# Fitting a minibinder to a Mesorhizobium DUF2249 protein

The site on this DUF2249 domain-containing protein from Mesorhizobium posed a problem in mixed chemistry. Its helices displayed a greasy patch of methionine and phenylalanine, bordered by arginine, lysine and aspartate. A binder had to cover the patch while accommodating charged neighbors that are costly to strip of water.

Target sequence: MEDSMGGKARTNLQGRMAEPYDVRRLHPAKKQSAVMSMFDSLEPGHAISVVLDFDPARLKRRFEAFFADDFTWICLELGPREWLVEIGRRKPAR

Starting 87-residue minibinder: DVEEEIEEEIEEFLEEVEELAEEVIENVDDYDEAEEKIFELLQKFKELMLERIEEKVGDDPELIKRLRRKVHRALFKLFIRFVDRAD

Backbone model:
């Protein structure tokens, strides 16, 4: 597919997704804060993919509480041992 | 300037919330319990700040949206600091 019809650049030759950020090697107490810090650093309209070795339900609850409709959450791989999640920051309305 | 006044109020609220969150950490030994109490504290302050913003700004939807995002982000940054433990 050479062109993306309204999607991001992920569907062209340059649209390969970045490698997911893998928190599995982090100290357990740092895993959630690392994900939240990366999200806090995102530009509006951008997303990160993360590999988690814990059930992210509680983490998702945190994002829902602080951002409501201003974030996206797509679980690409469902556990029970590993989760691959894409977490995006929405652009403000034009 | 209403926006500047609200921004100062947000900062004052954040200072108060930070002090209360530090008390939770000093008084609650269990990490998961402390985190949950801090999260609930932040949600209560978020609701208070959002109500204040709507009351003071009135009918300016774009300013309300901007200030709400500022509140959400500020509280999220504060939450990250308390979740991030050394060990």
């Amino acid at each position: 597919m050479e062109d993306s019809m309204g999607g991001k650049a992920r569907t062209n030759l340059q649209g390969r997704m970045a490698e997911p950020y893998d928190v599995r090697r982090l100290h357990p107490a740092k895993k959630q804060s690392a994900v939240m810090s990366m999200f806090d650093s995102l530009e509006p309209g951008h997303a990160i993919s993360v590999v988690l070795d814990f059930d992210p339900a509680r983490l998702k609850r945190r994002f829902e509480a602080f951002f409501a409709d201003d974030f996206t959450w797509i679980c690409l791989e469902l556990g029970p041992r590993e989760w691959l999640v894409e977490i995006g920051r929405r652009k403000p309305a034009r | 300037d209403v926006e500047e006044e609200i921004e100062e109020e947000i900062e004052e609220f954040l200072e108060e919330v930070e002090e209360l969150a530090e008390e939770v950490i000093e008084n609650v030994d269990d990490y998961d319990e402390a985190e949950e109490k801090i999260f609930e504290l932040l949600q209560k302050f978020k609701e208070l700040m959002l109500e204040r913003i709507e009351e003071k700004v009135g009918d300016d939807p774009e300013l309300i949206k901007r200030l709400r995002r500022k509140v959400h982000r500020a509280l999220f940054k504060l939450f990250i600091r308390f979740v991030d433990r050394a060990d």

The binder's second helix initially lay along target Arg58, Arg62 and Phe66, while its third covered target Met36, Asp40, Phe66 and Phe67. Every structure and effect on binding reported here came from computation, not experiment. Each candidate was built from and compared with the parent sequence, meaning the best design up to that point.

1. Q43L replaced a second-helix glutamine that grazed target Ala65 and Phe66. The variant behaved in the model much like the parent sequence, which was retained. Leu43 settled against target Ala65, while binder Glu36 lost its salt bridge to target Arg61, so a small gain may have offset a small loss.

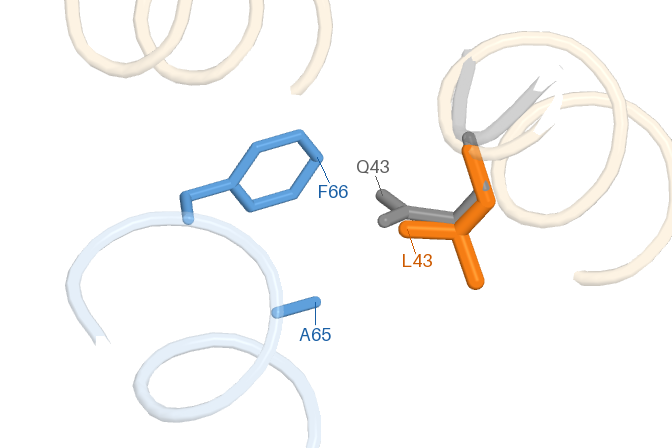
Q43L beside target Ala65 and Phe66, with the old side chain gray, the new one orange and target residues blue. Dashes in these pictures mark polar contacts in a single prediction; the discussion ignores those that don't recur across predictions.

2. H72N changed a third-helix histidine that rested on target Phe66 and hydrogen-bonded to its backbone. The model suggested higher affinity than before, and the substitution was kept. Asn72 still leaned on that phenylalanine but lacked the hydrogen bond, so the contacts did not explain the gain.

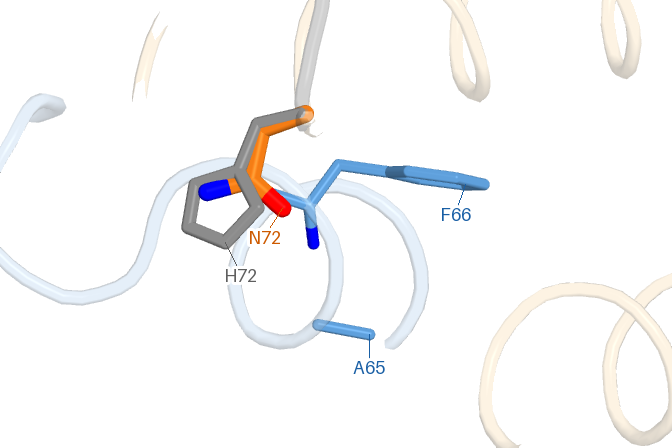
H72N near target Ala65 and Phe66.

3. D32Y and F39Q altered the second helix, where Asp32 held target Arg58 by a salt bridge and a backbone hydrogen bond, and Phe39 covered target Arg62, Ala65 and Phe66. Taken together, they appeared to disfavor predicted binding strongly and were discarded. The binder could not be placed reliably. Losing the charge, the ring or both could have been responsible.

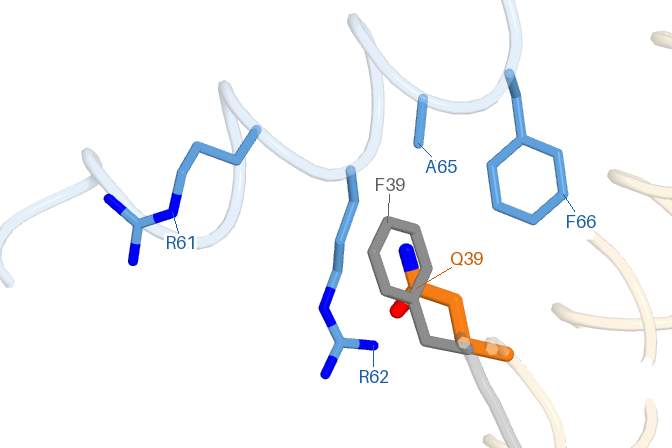
F39Q with target Arg61, Arg62, Ala65 and Phe66.

4. F76Y added a hydroxyl to a third-helix ring nestled among target Met36, Asp40, Phe63, Phe66 and Phe67. It likely left modelled complex formation unaffected and was not adopted. Tyr76 kept these neighbors except Phe63. Binder Lys77 let go of target Asp40 while binder Tyr31 reached target Ala29, possibly an even trade.

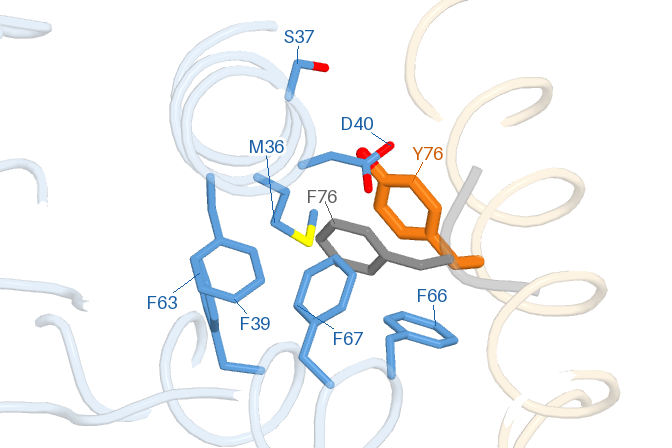
F76Y among target Met36, Asp40, Phe63, Phe66 and Phe67.

5. D32E lengthened the acid paired with target Arg58, and I80H replaced a third-helix isoleucine lying on target Met36. With both in place, binding was expected to fall steeply, and the parent sequence stood. Glu32 found no lasting partner, His80 met target Ser33 instead, and binder Glu35 lost its bridge to target Arg58. Disrupted charge pairing and lost nonpolar contact were both plausible causes.

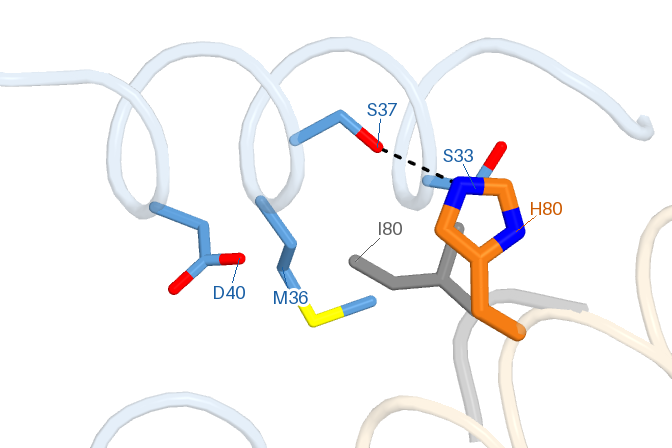
I80H near target Ser33, Met36, Ser37 and Asp40.

6. F39W enlarged the binder ring covering target Arg62, Ala65 and Phe66. The variant was modelled as a poorer binder and dropped. Trp39 touched the same residues, but binder Asp32 lost both its salt bridge and its hydrogen bond to target Arg58, suggesting that the bulkier ring shifted the helix.

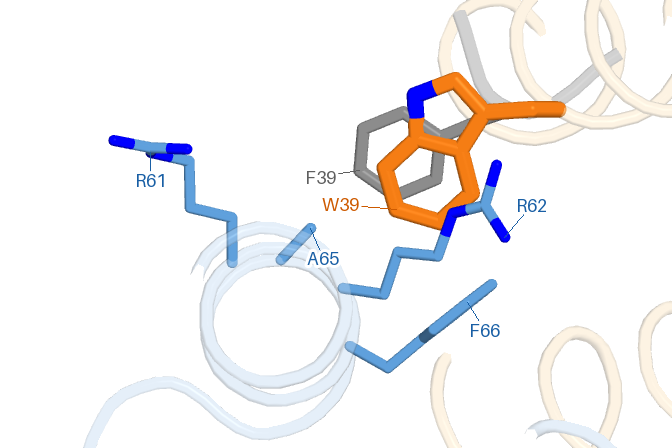
F39W against target Arg61, Arg62, Ala65 and Phe66.

7. I80M put a flexible chain in place of the isoleucine on target Met36. The model left affinity about where it was, so isoleucine stayed. Met80 preserved that contact and added target Ser33, although binder Arg73 lost its hydrogen bond to target Asp40. Methionine's nonpolar character probably made it an adequate stand-in.

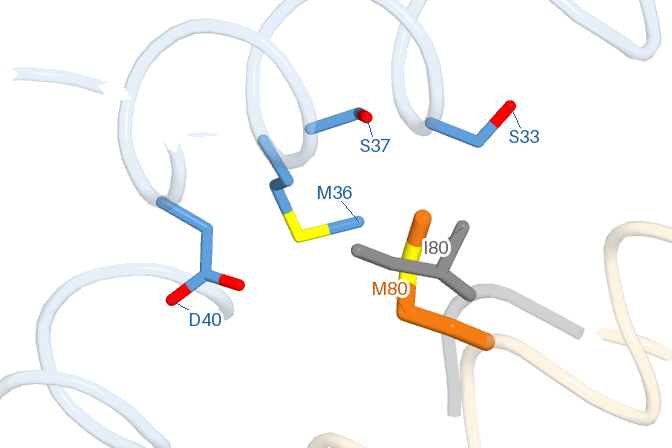
I80M beside target Ser33, Met36, Ser37 and Asp40.

8. E36K reversed a second-helix charge paired with target Arg58, Arg61 and Arg62, while F79L removed a third-helix ring touching target Met36, Arg62 and Phe66. As a pair, they appeared to disfavor computed binding and were set aside. Lys36 had no stable contact, and Leu79 no longer reached target Phe66. This candidate alone could not separate their effects.

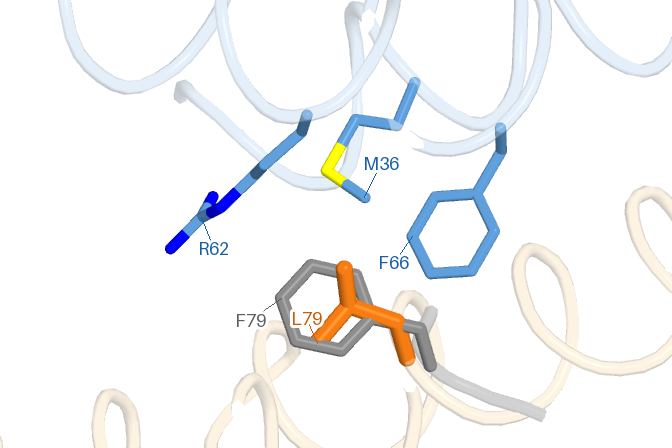
F79L with target Met36, Arg62 and Phe66.

9. F39L exchanged the binder ring over target Arg62, Ala65 and Phe66 for a smaller aliphatic group. By prediction it likely disfavored complex formation, and phenylalanine remained. Leu39 lost touch with target Ala65, which suggested that being hydrophobic was not enough without the ring's reach and flat face.

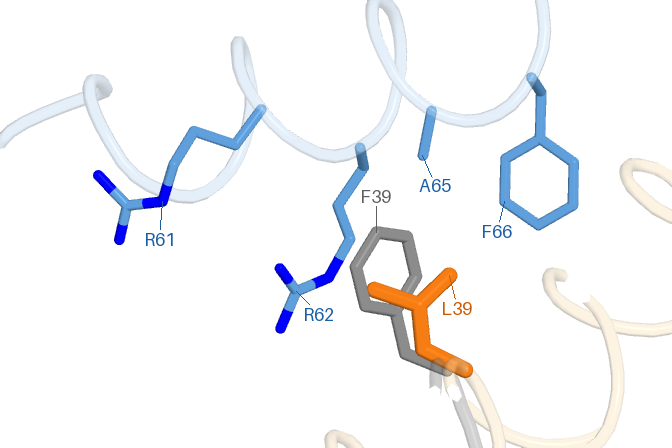
F39L near target Arg61, Arg62, Ala65 and Phe66.

10. F79V shortened the side chain that met target Met36, Arg62 and Phe66. Binding was expected to decrease sharply relative to the parent sequence, which was kept. Val79 fell short of target Arg62, and binder Asp32 lost its backbone hydrogen bond to target Arg58. Valine probably left much of the ring's space unfilled.

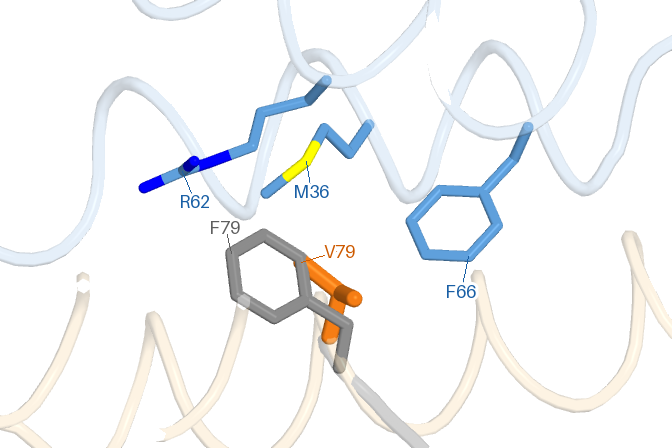
F79V beside target Met36, Arg62 and Phe66.

11. Q43V replaced the glutamine that brushed target Ala65 and Phe66. The variant behaved computationally as an equivalent binder and was not carried forward. Val43 only skimmed target Ala65. Together with the leucine result, this suggested a tolerant position at the edge of the interface.

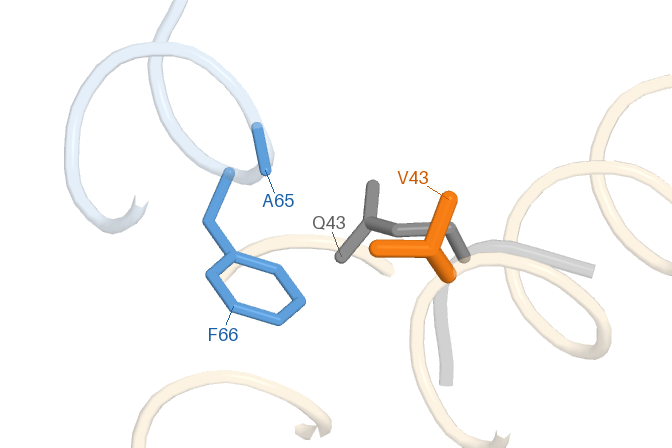
Q43V near target Ala65 and Phe66.

12. F39I placed a beta-branched residue where the binder's phenylalanine met target Arg62, Ala65 and Phe66. The model suggested far lower affinity, and the candidate was rejected. No dependable bound arrangement emerged. Branching close to the backbone may have made isoleucine an even poorer substitute for the ring than leucine.

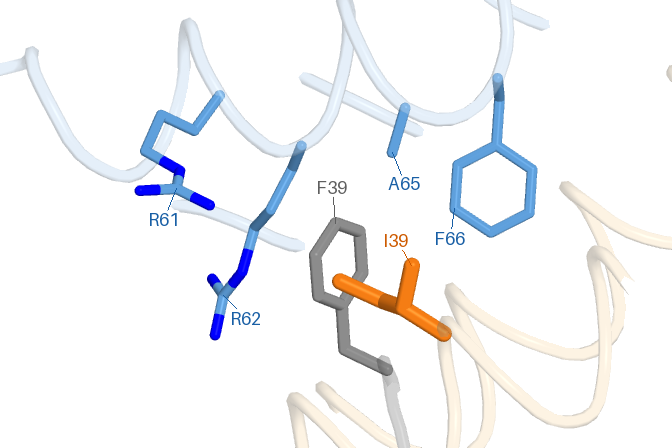
F39I with target Arg61, Arg62, Ala65 and Phe66.

13. F39Y and F76S changed the binder ring on target Arg62, Ala65 and Phe66 and the one among target Met36, Asp40, Phe63, Phe66 and Phe67. In combination they appeared to weaken predicted binding, and neither was kept. Tyr39 retained its position's contacts, whereas Ser76 held only target Phe66 and Phe67. That hinted at lost packing around the serine, although neither substitution was tested alone.

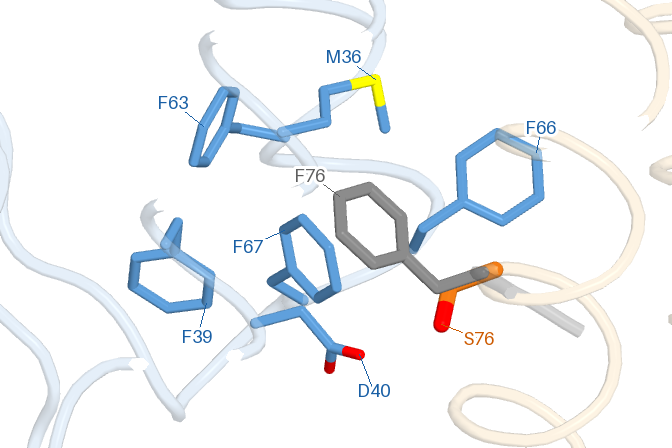
F76S among target Met36, Asp40, Phe63, Phe66 and Phe67.

14. E35M removed a second-helix acid that bridged to target Arg58. It likely disfavored complex formation in the model, so glutamate stayed. Met35 merely grazed target Arg62, and binder Asp32 also lost its links to target Arg58. The two acids may have worked together to hold that arginine in place.

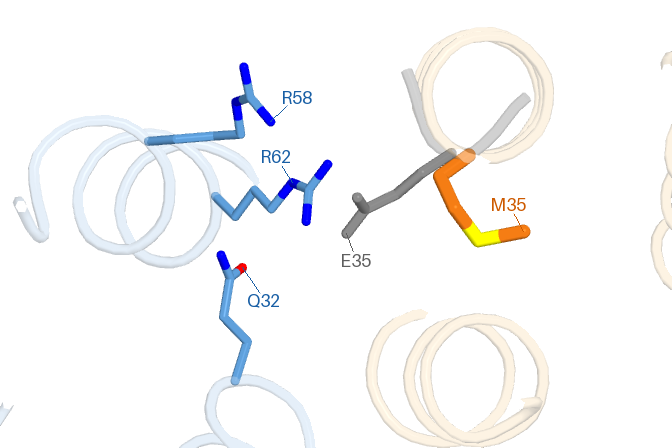
E35M near target Gln32, Arg58 and Arg62.

15. E36K, now by itself, replaced the glutamate paired with target Arg58, Arg61 and Arg62. Binding was expected to increase, and this became the parent sequence. Lys36 made only glancing contact with target Arg58 and Arg62, while binder Tyr31 came to rest on target Ala29. A subtle repositioning may have helped, since charge pairing pointed the other way. The result also implicated F79L in candidate 8's decline.

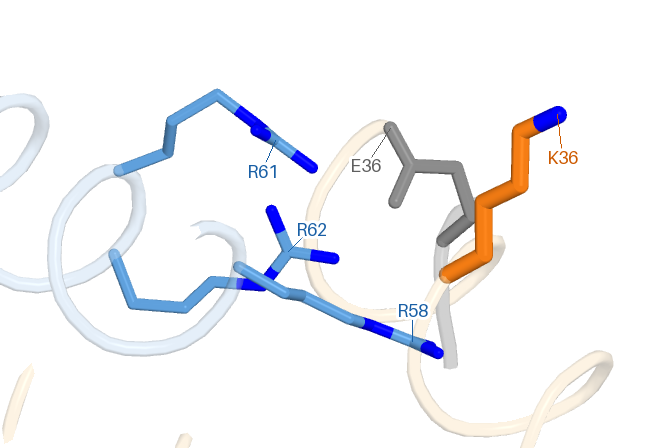
E36K beside target Arg58, Arg61 and Arg62.

16. K36W swapped that lysine, lightly touching target Arg58 and Arg62, for a large aromatic. The variant was modelled as a severely compromised binder and discarded. Trp36 just brushed target Arg58, binder Tyr31 left target Ala29, and binder Glu35 lost a hydrogen bond to target Gln32. The added bulk perhaps disturbed how the second helix sat.

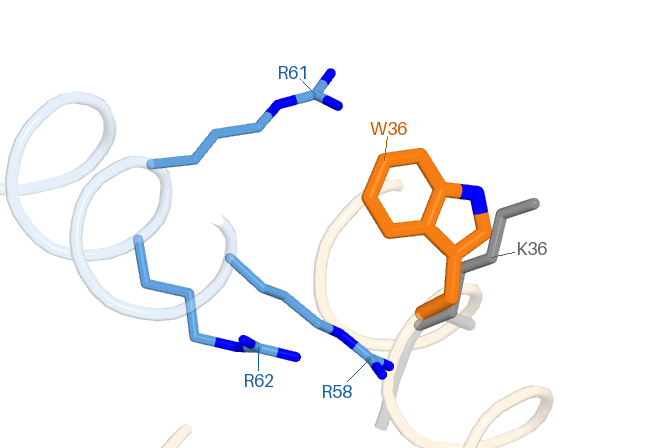
K36W with target Arg58, Arg61 and Arg62.

17. E9I changed a first-helix glutamate with no persistent target contact, and D87Q changed the terminal aspartate, which skimmed target Ala29 and Lys30. The model suggested higher affinity, and both entered the parent sequence. Neither new residue engaged the target steadily, though binder Ile80 gained contact with target Ser37. Direct contacts did not explain the improvement, and neither substitution could be credited individually.

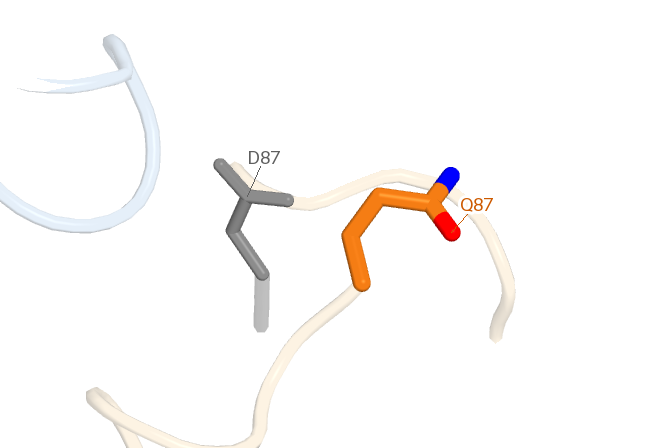
D87Q, with the old binder laid onto the new pose and no target residue close enough to draw.

18. Y31F removed the hydroxyl from a second-helix tyrosine resting on target Ala29. Taken on its own, it appeared neutral for predicted binding, and tyrosine was retained. Phe31 made the same contact, suggesting that the hydroxyl contributed little.

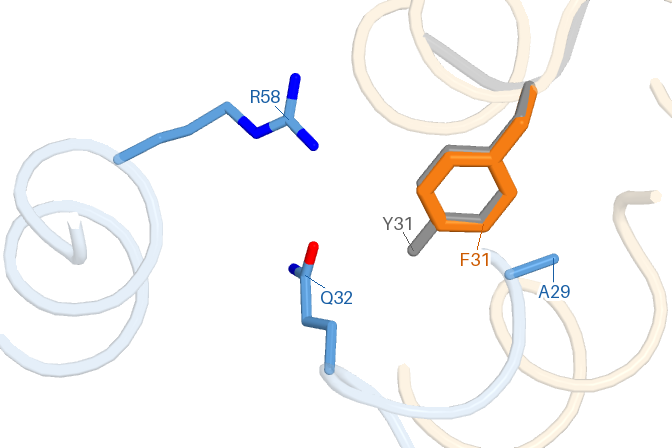
Y31F near target Ala29, Gln32 and Arg58.

The best design overall was candidate 17, carrying E9I, E36K, H72N and D87Q. It was predicted to bind far better than the starting design, and its interface was modelled with confidence.

Final sequence: DVEEEIEEIIEEFLEEVEELAEEVIENVDDYDEAEKKIFELLQKFKELMLERIEEKVGDDPELIKRLRRKVNRALFKLFIRFVDRAQ

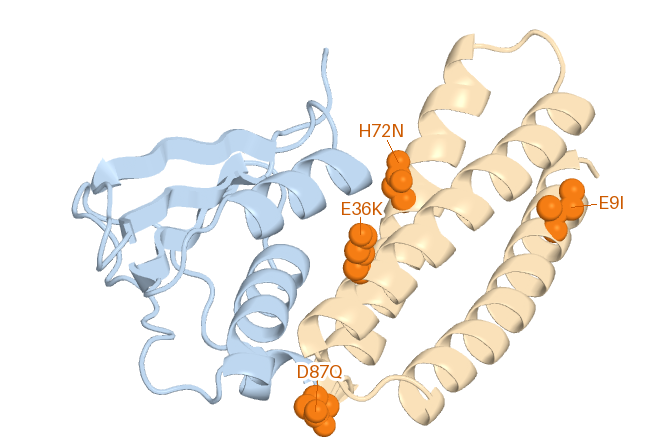
The final complex, with the target pale blue, the binder pale orange and side chains that differ from the start as orange spheres.

The predictions favored an aromatic core, with binder Phe39, Phe76 and Phe79 gathered around target Phe66 and reaching toward target Met36 and Arg62. Phenylalanine beat tryptophan, leucine and isoleucine at binder position 39, and smaller aliphatic residues fared poorly at 79. Position 76 tolerated tyrosine, and position 80 accepted either isoleucine or methionine against target Met36.

Around that core, the favored design placed binder Asp32 and Glu35 against target Arg58. It also paired binder Arg73 and Lys77 with target Asp40, binder Arg69 with target Asp70, and binder Asp84 with target Lys30, although those third-helix residues were never varied. The model preferred asparagine to histidine at binder position 72 and lysine to glutamate at 36, so not every hydrogen bond or salt bridge was worth keeping. It argued against shrinking the core rings, putting tryptophan at binder position 36 or 39, and disturbing the remaining acids that held target Arg58.